Engineer: The target is a PD-(D/E)XK nuclease superfamily protein from Bacillota. Its site combines a largely hydrophobic helical surface with a more polar patch of helices and loops.

The target sequence is MNAPVEFPHSFSAALSHNKTWIGDKLMEYTRRQIREKCSCDFKSVKTFYQADVVNYLGNSSDTGESYNEIVAEFVLENLDTFLHSIPQITREASYRNSSHDGEYSASSNRVEEITAIRLFNHCKDGTEYDFIGRIIDYQTPLKSKRSDTAGKIDLLAYDGDTLRLLELKKPDSMETMLRCVLEAYTYLKTVDTAKLLCDYELPASSSILACPLVFKGGNQWAEMQKDRTQLKKLMAALGSKPYYITERGNSLYIEEK

The starting minibinder, 93 residues long, is SEREALLEDLIATLEIFGELQGRPPPNVRSFDEEEIDEALSLFAAIVEPEEDISEEELQEKLEDVREVLDSDDYTYMRMFFHFLRKAKRILRK

Analyst: All structures and binding outcomes here are predictions, untested by experiment. Each variant changes the binder and is compared with the parent, the best design so far.

Engineer: What does A5Q/E57Q do?

Analyst: Predicted affinity falls. Binder Ala5, in helix 1, rests against target Phe7, while binder Glu57 in helix 3 has no lasting contact. A longer, polar glutamine may fit poorly beside that ring, but the variant has no reliable pose to show it.

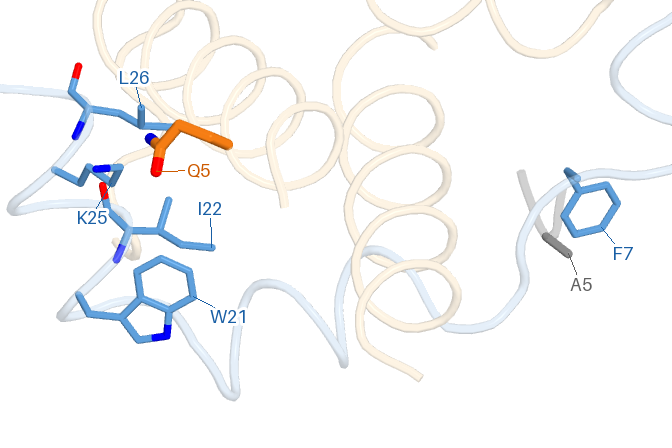
A5Q is overlaid on the parent's pose, with the old side chain gray, the new one orange and target residues, including Phe7, blue. Dashes in these pictures mark polar contacts in a single prediction; the text goes by what most predictions agree on, which may be fewer bonds.

Engineer: What about L6W/T13Q/F83L?

Analyst: It is predicted to impair binding, and its placement is uncertain. In binder helix 1, Leu6 has no regular partner and Thr13 meets target Phe11. Binder Phe83, in helix 4, sits among target Leu15, Ile22, Leu26 and Met27. Leucine might underfill that hydrophobic patch, though the two bulkier replacements could also contribute.

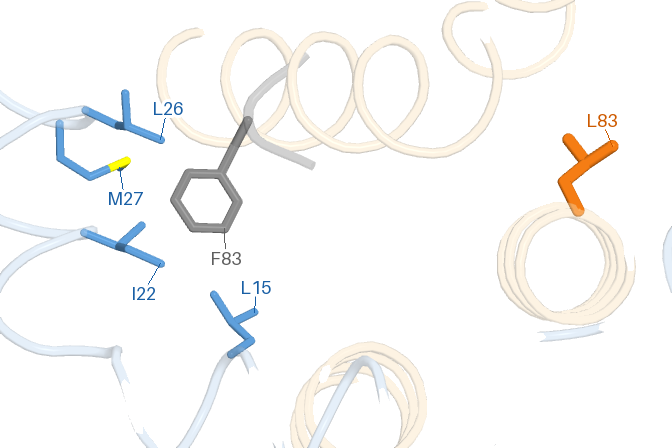
F83L is overlaid on the parent's pose beside target Leu15, Ile22, Leu26 and Met27.

Engineer: And R78S/L84A/I90L?

Analyst: Predicted affinity drops, with no dependable pose. All three lie in binder helix 4. Arg78 forms a salt bridge with target Asp52, Leu84 touches target Phe11, and Ile90 covers target Trp21, Lys25 and Leu26. Serine removes a charge and alanine removes hydrophobic surface, so either is a plausible cost.

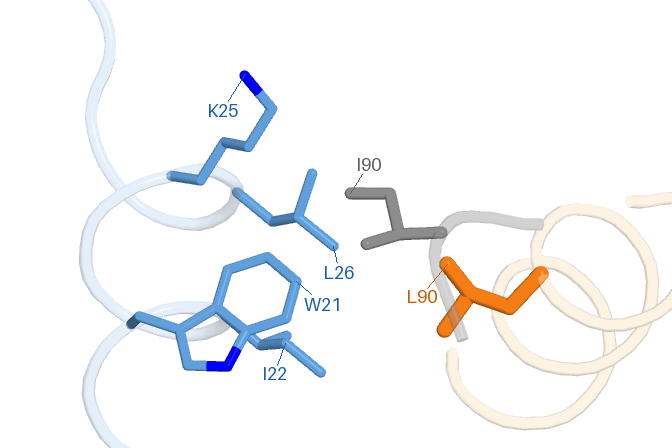
I90L is placed on the parent's pose near target Trp21, Ile22, Lys25 and Leu26.

Engineer: How does F17V/V47Y fare?

Analyst: It is expected to impair binding. Binder Phe17 in helix 1 contacts target Met27, and binder Val47 in helix 2 contacts target Phe11. Shrinking one could leave a gap and enlarging the other could crowd the interface, but the new arrangement is unresolved.

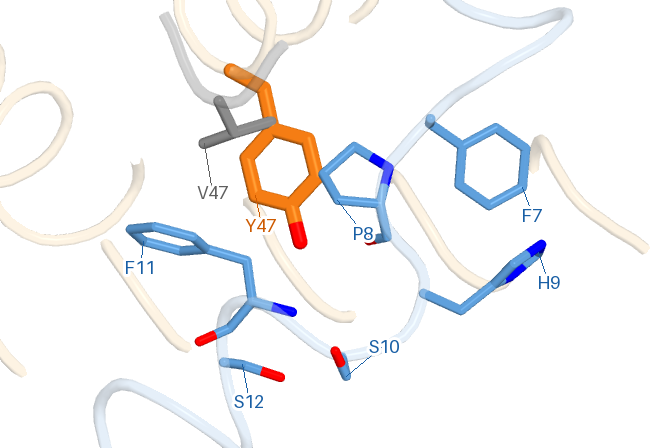
V47Y is overlaid on the parent's pose beside target Phe7 through Ser12.

Engineer: What happens with E2A/P24I?

Analyst: Computed affinity falls, and the binder cannot be placed reliably. Its Glu2, in helix 1, has no stable contact, and its loop residue Pro24 only grazes target Met174. These contacts do not explain the loss, though proline's rigidity may help shape the loop.

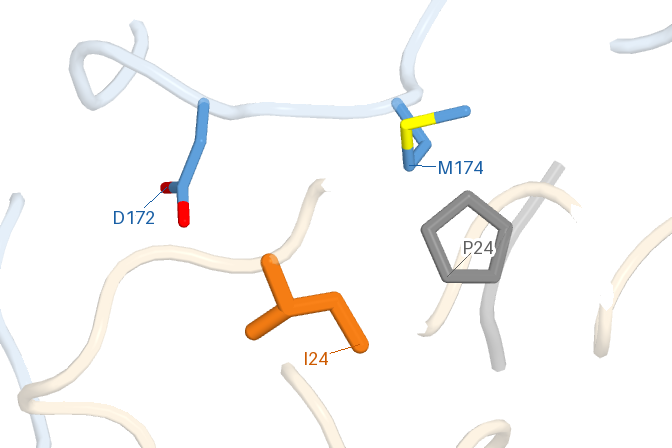
P24I is laid onto the parent's pose near target Asp172 and Met174.

Engineer: And I16A/P49F?

Analyst: The pair is predicted to impair binding, leaving the pose uncertain. Binder Ile16 in helix 1 lies against target Ser12, Leu15, Ser16 and Lys19, whereas binder Pro49, in a loop, has no consistent partner. Alanine probably covers too little of that surface, although replacing proline may matter too.

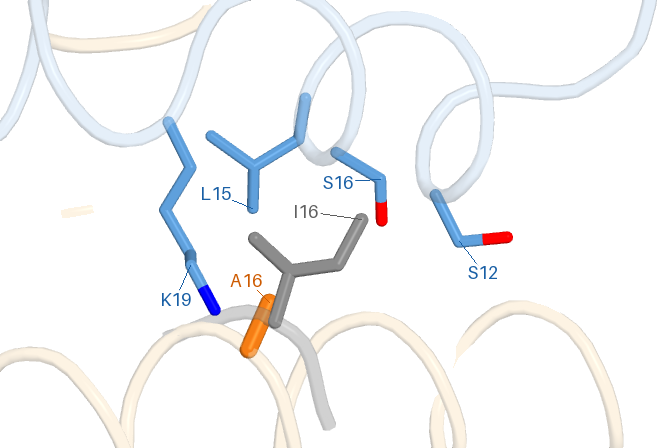
I16A is shown with target Ser12, Leu15, Ser16 and Lys19.

Engineer: What does T13S/Y76F do?

Analyst: Predicted affinity rises, and this variant replaces the starting design as parent. Binder Ser13 only brushes target Phe11, Ser12 and Leu15, where threonine leaned on Phe11. In helix 4, binder Phe76 meets target Met174, whereas tyrosine had no steady contact, and losing the hydroxyl may suit that nonpolar neighbor. Binder Glu19 also gains packing against target Lys19. Neither change can be credited alone.

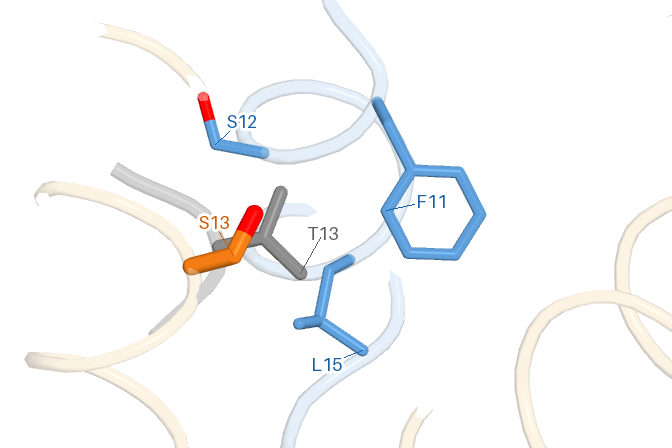
T13S is shown with target Phe11, Ser12 and Leu15.

Engineer: How about S13A/D70A?

Analyst: Predicted affinity falls. Binder Ala13 settles against target Ser12, and binder loop position 70 trades a faint contact with target Lys170 for one with Arg110. Binder Gln21 also reaches target Tyr56. Losing a hydroxyl, or a negative charge near lysine, may outweigh the added packing.

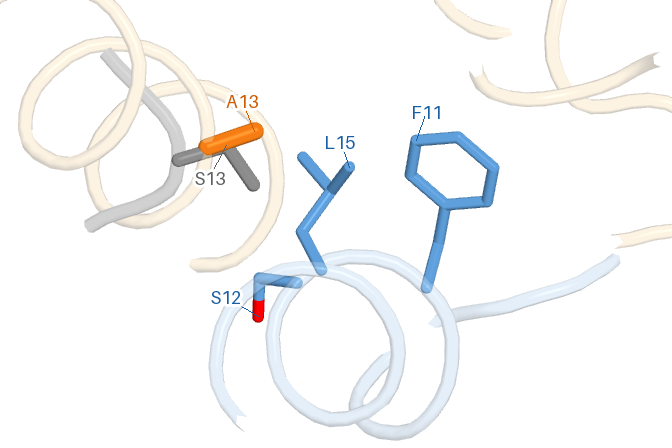
S13A appears beside target Phe11, Ser12 and Leu15.

Engineer: And F83Q/K88Y?

Analyst: It is predicted to impair binding, and no trustworthy pose emerges. Glutamine puts a polar amide where binder Phe83 filled the hydrophobic patch, which is probably unfavorable. Binder Lys88, also in helix 4, lies against target Phe11, where a tyrosine ring may fit less easily.

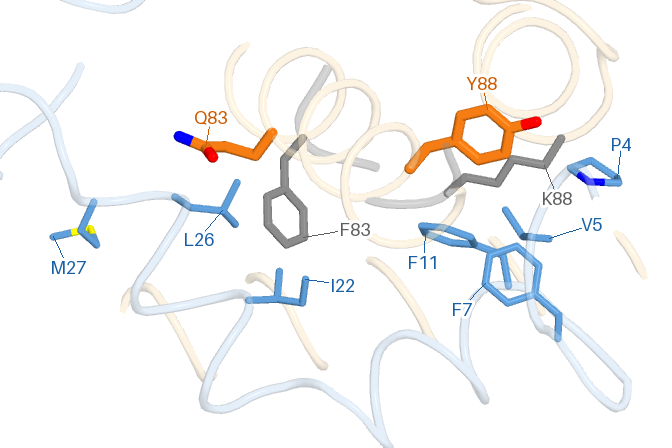
F83Q/K88Y is shown with target residues including Phe7, Phe11, Ile22, Leu26 and Met27.

Engineer: What comes of P49L/D73N?

Analyst: Predicted affinity falls sharply, with no reliable placement. In this parent, binder Pro49 contacts target Phe7, and binder Asp73 in helix 4 skims target Lys170. A looser loop or weaker charge attraction could contribute, but such modest contacts do not explain so large a loss.

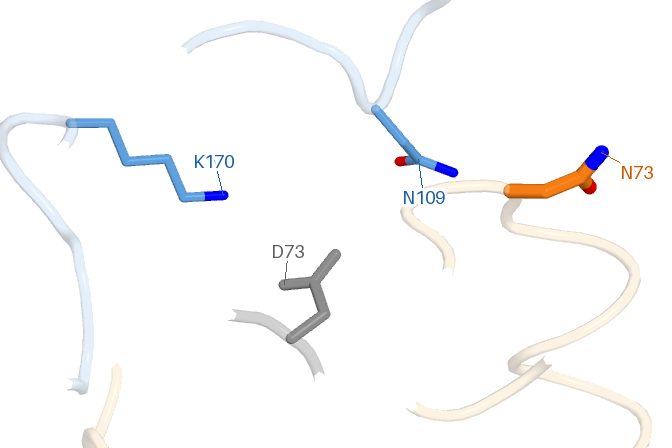
D73N is overlaid on the parent's pose near target Asn109 and Lys170.

Engineer: What about I16N/A87L?

Analyst: It is predicted to impair binding severely, and the pose is unresolved. Asparagine makes the binder's hydrophobic position 16 polar. Binder Ala87 in helix 4 lightly touches target Phe11, Leu15, Ile22 and Leu26, so leucine may be too large for the space between them.

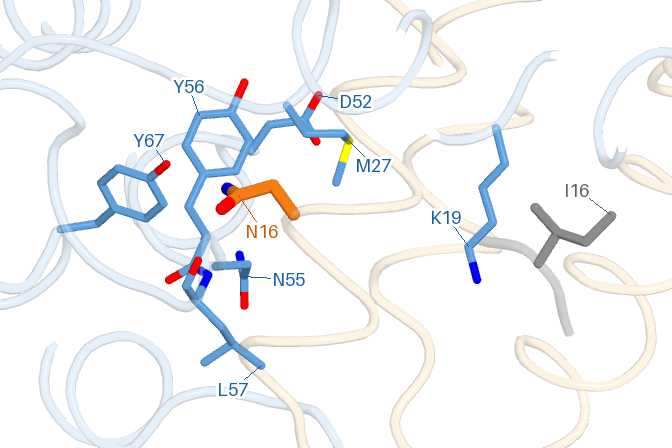
I16N is laid onto the parent's pose, with target residues including Lys19, Met27 and Tyr56.

Engineer: And V47M/T75E?

Analyst: Modelled affinity falls. Binder Met47 keeps valine's contact with target Phe11. Binder Thr75 in helix 4 touches target Asn55 and hydrogen-bonds to target Glu175 and Arg179, but glutamate holds none of these, perhaps because Glu175 repels it. Elsewhere, binder Glu19 loses packing with target Lys19, binder Met79 with target Asn55, and binder Asp72 loses a hydrogen bond to the target's Met174 backbone.

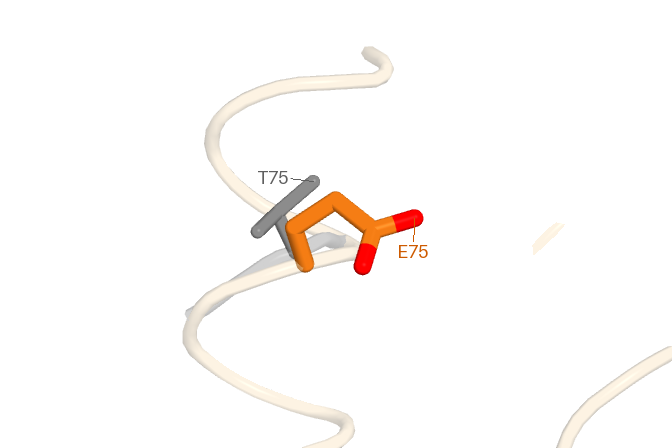
T75E is shown with the parent laid onto the new pose and no target residue near enough to draw.

Engineer: How does D9T/L84Y fare?

Analyst: Predicted affinity is about unchanged, so the parent stays. Binder Asp9 in helix 1 hydrogen-bonds to target Ser12 and the backbone of Phe11 and Ser12, while threonine merely grazes Ser12. Binder Tyr84 retains leucine's contact with target Phe11, and binder Glu19 and Val47 lose packing. The larger ring might compensate, but the contacts leave the tie unexplained.

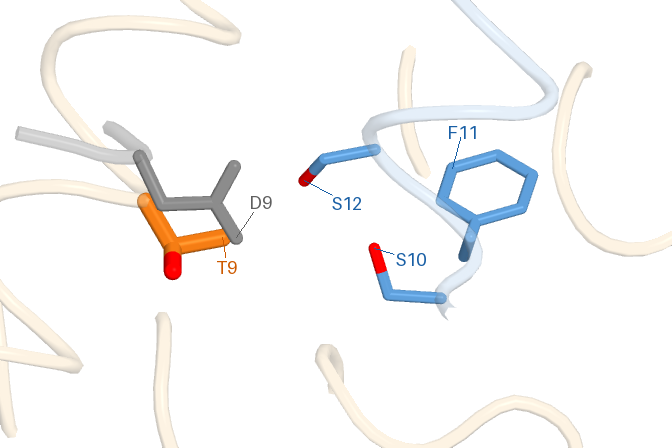
D9T is shown with target Ser10, Phe11 and Ser12.

Engineer: What about D9E/K86E?

Analyst: Predicted affinity rises sharply, making this the parent. Binder Glu9 keeps aspartate's hydrogen bonds and adds one to target Ser10, plausibly through its longer reach. Binder Glu86 in helix 4 rests on target Leu26 as lysine did, and its charge may better suit nearby target Lys25. Binder His82 also gains a hydrogen bond to target Asp52. Each change's share is unknown.

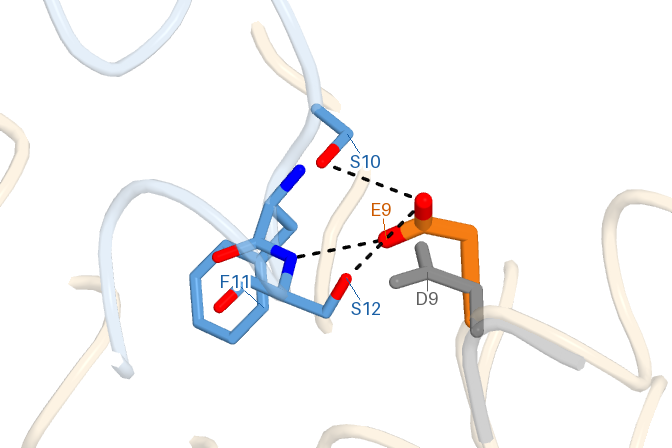
D9E is shown with target Ser10, Phe11 and Ser12.

Engineer: And Q21R/F76Y/F83I?

Analyst: Computed affinity falls steeply, with no dependable pose. Arginine brings a charge to binder position 21 in helix 1, where glutamine meets target Met27. Tyrosine restores the hydroxyl where binder Phe76 meets target Met174, and isoleucine removes binder Phe83's ring from the hydrophobic patch. Any of these could hurt.

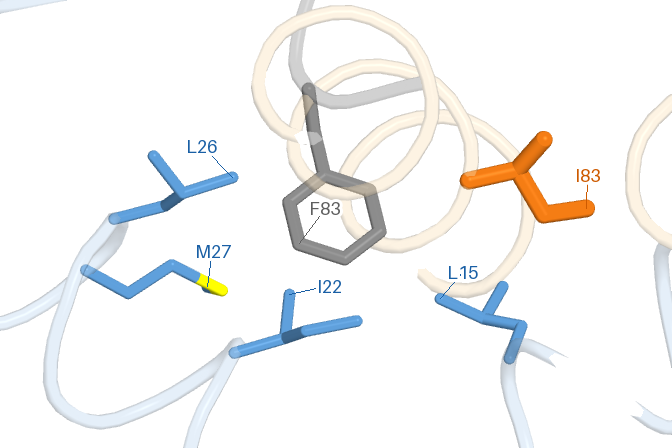
F83I is overlaid on the parent's pose beside target Leu15, Ile22, Leu26 and Met27.

Engineer: What does Q21N/H82K/I90L do?

Analyst: It is predicted to improve binding and becomes the parent. In helix 4, binder Lys82 turns histidine's hydrogen bond with target Asp52 into a salt bridge, a plausible but unisolated benefit. Binder Asn21 still meets target Met27, and binder Leu90 still covers target Trp21, Lys25 and Leu26, suggesting I90L was not the main problem in R78S/L84A/I90L. Binder Arg23 gains contacts with target Asn219 and the Glu175 backbone, and binder Ala87 with target Ile22.

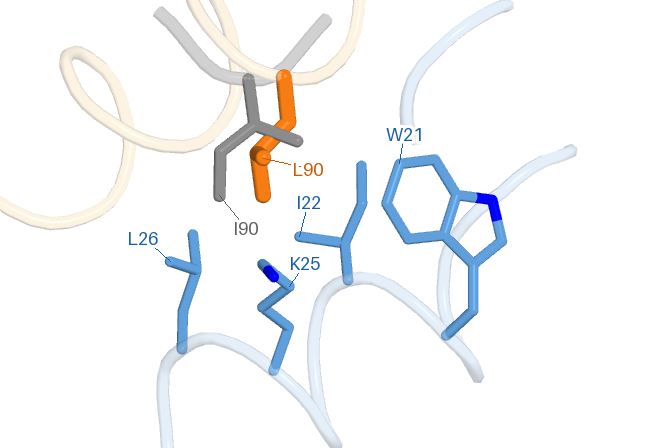
I90L is shown with target Trp21, Ile22, Lys25 and Leu26.

Engineer: How about E9L/N21H/M79R?

Analyst: It is predicted to impair binding greatly, and its placement is uncertain. Leucine cannot make binder Glu9's side-chain hydrogen bonds, and histidine adds bulk beside target Met27. Binder Met79 in helix 4 nestles against target Asp52, Asn55 and Tyr56, where arginine may fit poorly despite the neighboring acid.

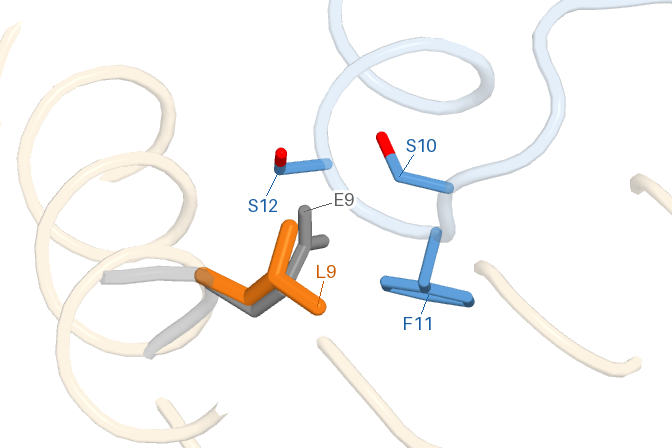
E9L is overlaid on the parent's pose beside target Ser10, Phe11 and Ser12.

Engineer: Which design is best overall?

Analyst: The one carrying D9E/T13S/Q21N/Y76F/H82K/K86E/I90L. Its predicted affinity is far above the starting design's, and its interface is modelled with confidence.

Its sequence is SEREALLEELIASLEIFGELNGRPPPNVRSFDEEEIDEALSLFAAIVEPEEDISEEELQEKLEDVREVLDSDDYTFMRMFFKFLREAKRLLRK

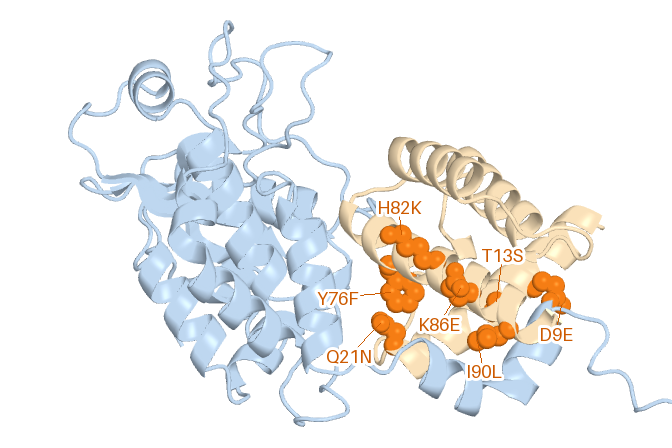
The final complex has the target pale blue, the binder pale orange and side chains that differ from the start as orange spheres.

Engineer: What does this target want from a binder?

Analyst: The predictions favor a hydrophobic face built mainly from binder helices 1 and 4, though the changes came in groups, so single-position preferences are inferences. That face has an aromatic Phe83 and aliphatic Ile16, Leu20, Leu90 and Leu91 against the target surface around Leu15, Ile22, Leu26 and Met27. Binder Val47 and Leu84 cover target Phe11, and binder positions 13 and 87 stay small.

Around it, they favor matched polar groups: binder Glu9 at target Ser10 through Ser12, binder Arg78 and Lys82 at target Asp52, and binder Thr75 at target Glu175 and Arg179. Binder Arg23, Asp72 and the nonpolar Phe76 hold the target loop around Met174, and glutamate is accommodated at binder position 86.

They disfavor binders that lose the ring at 83, make 16 small or polar, enlarge 87, put an acid at 75 or replace the loop prolines at 24 and 49.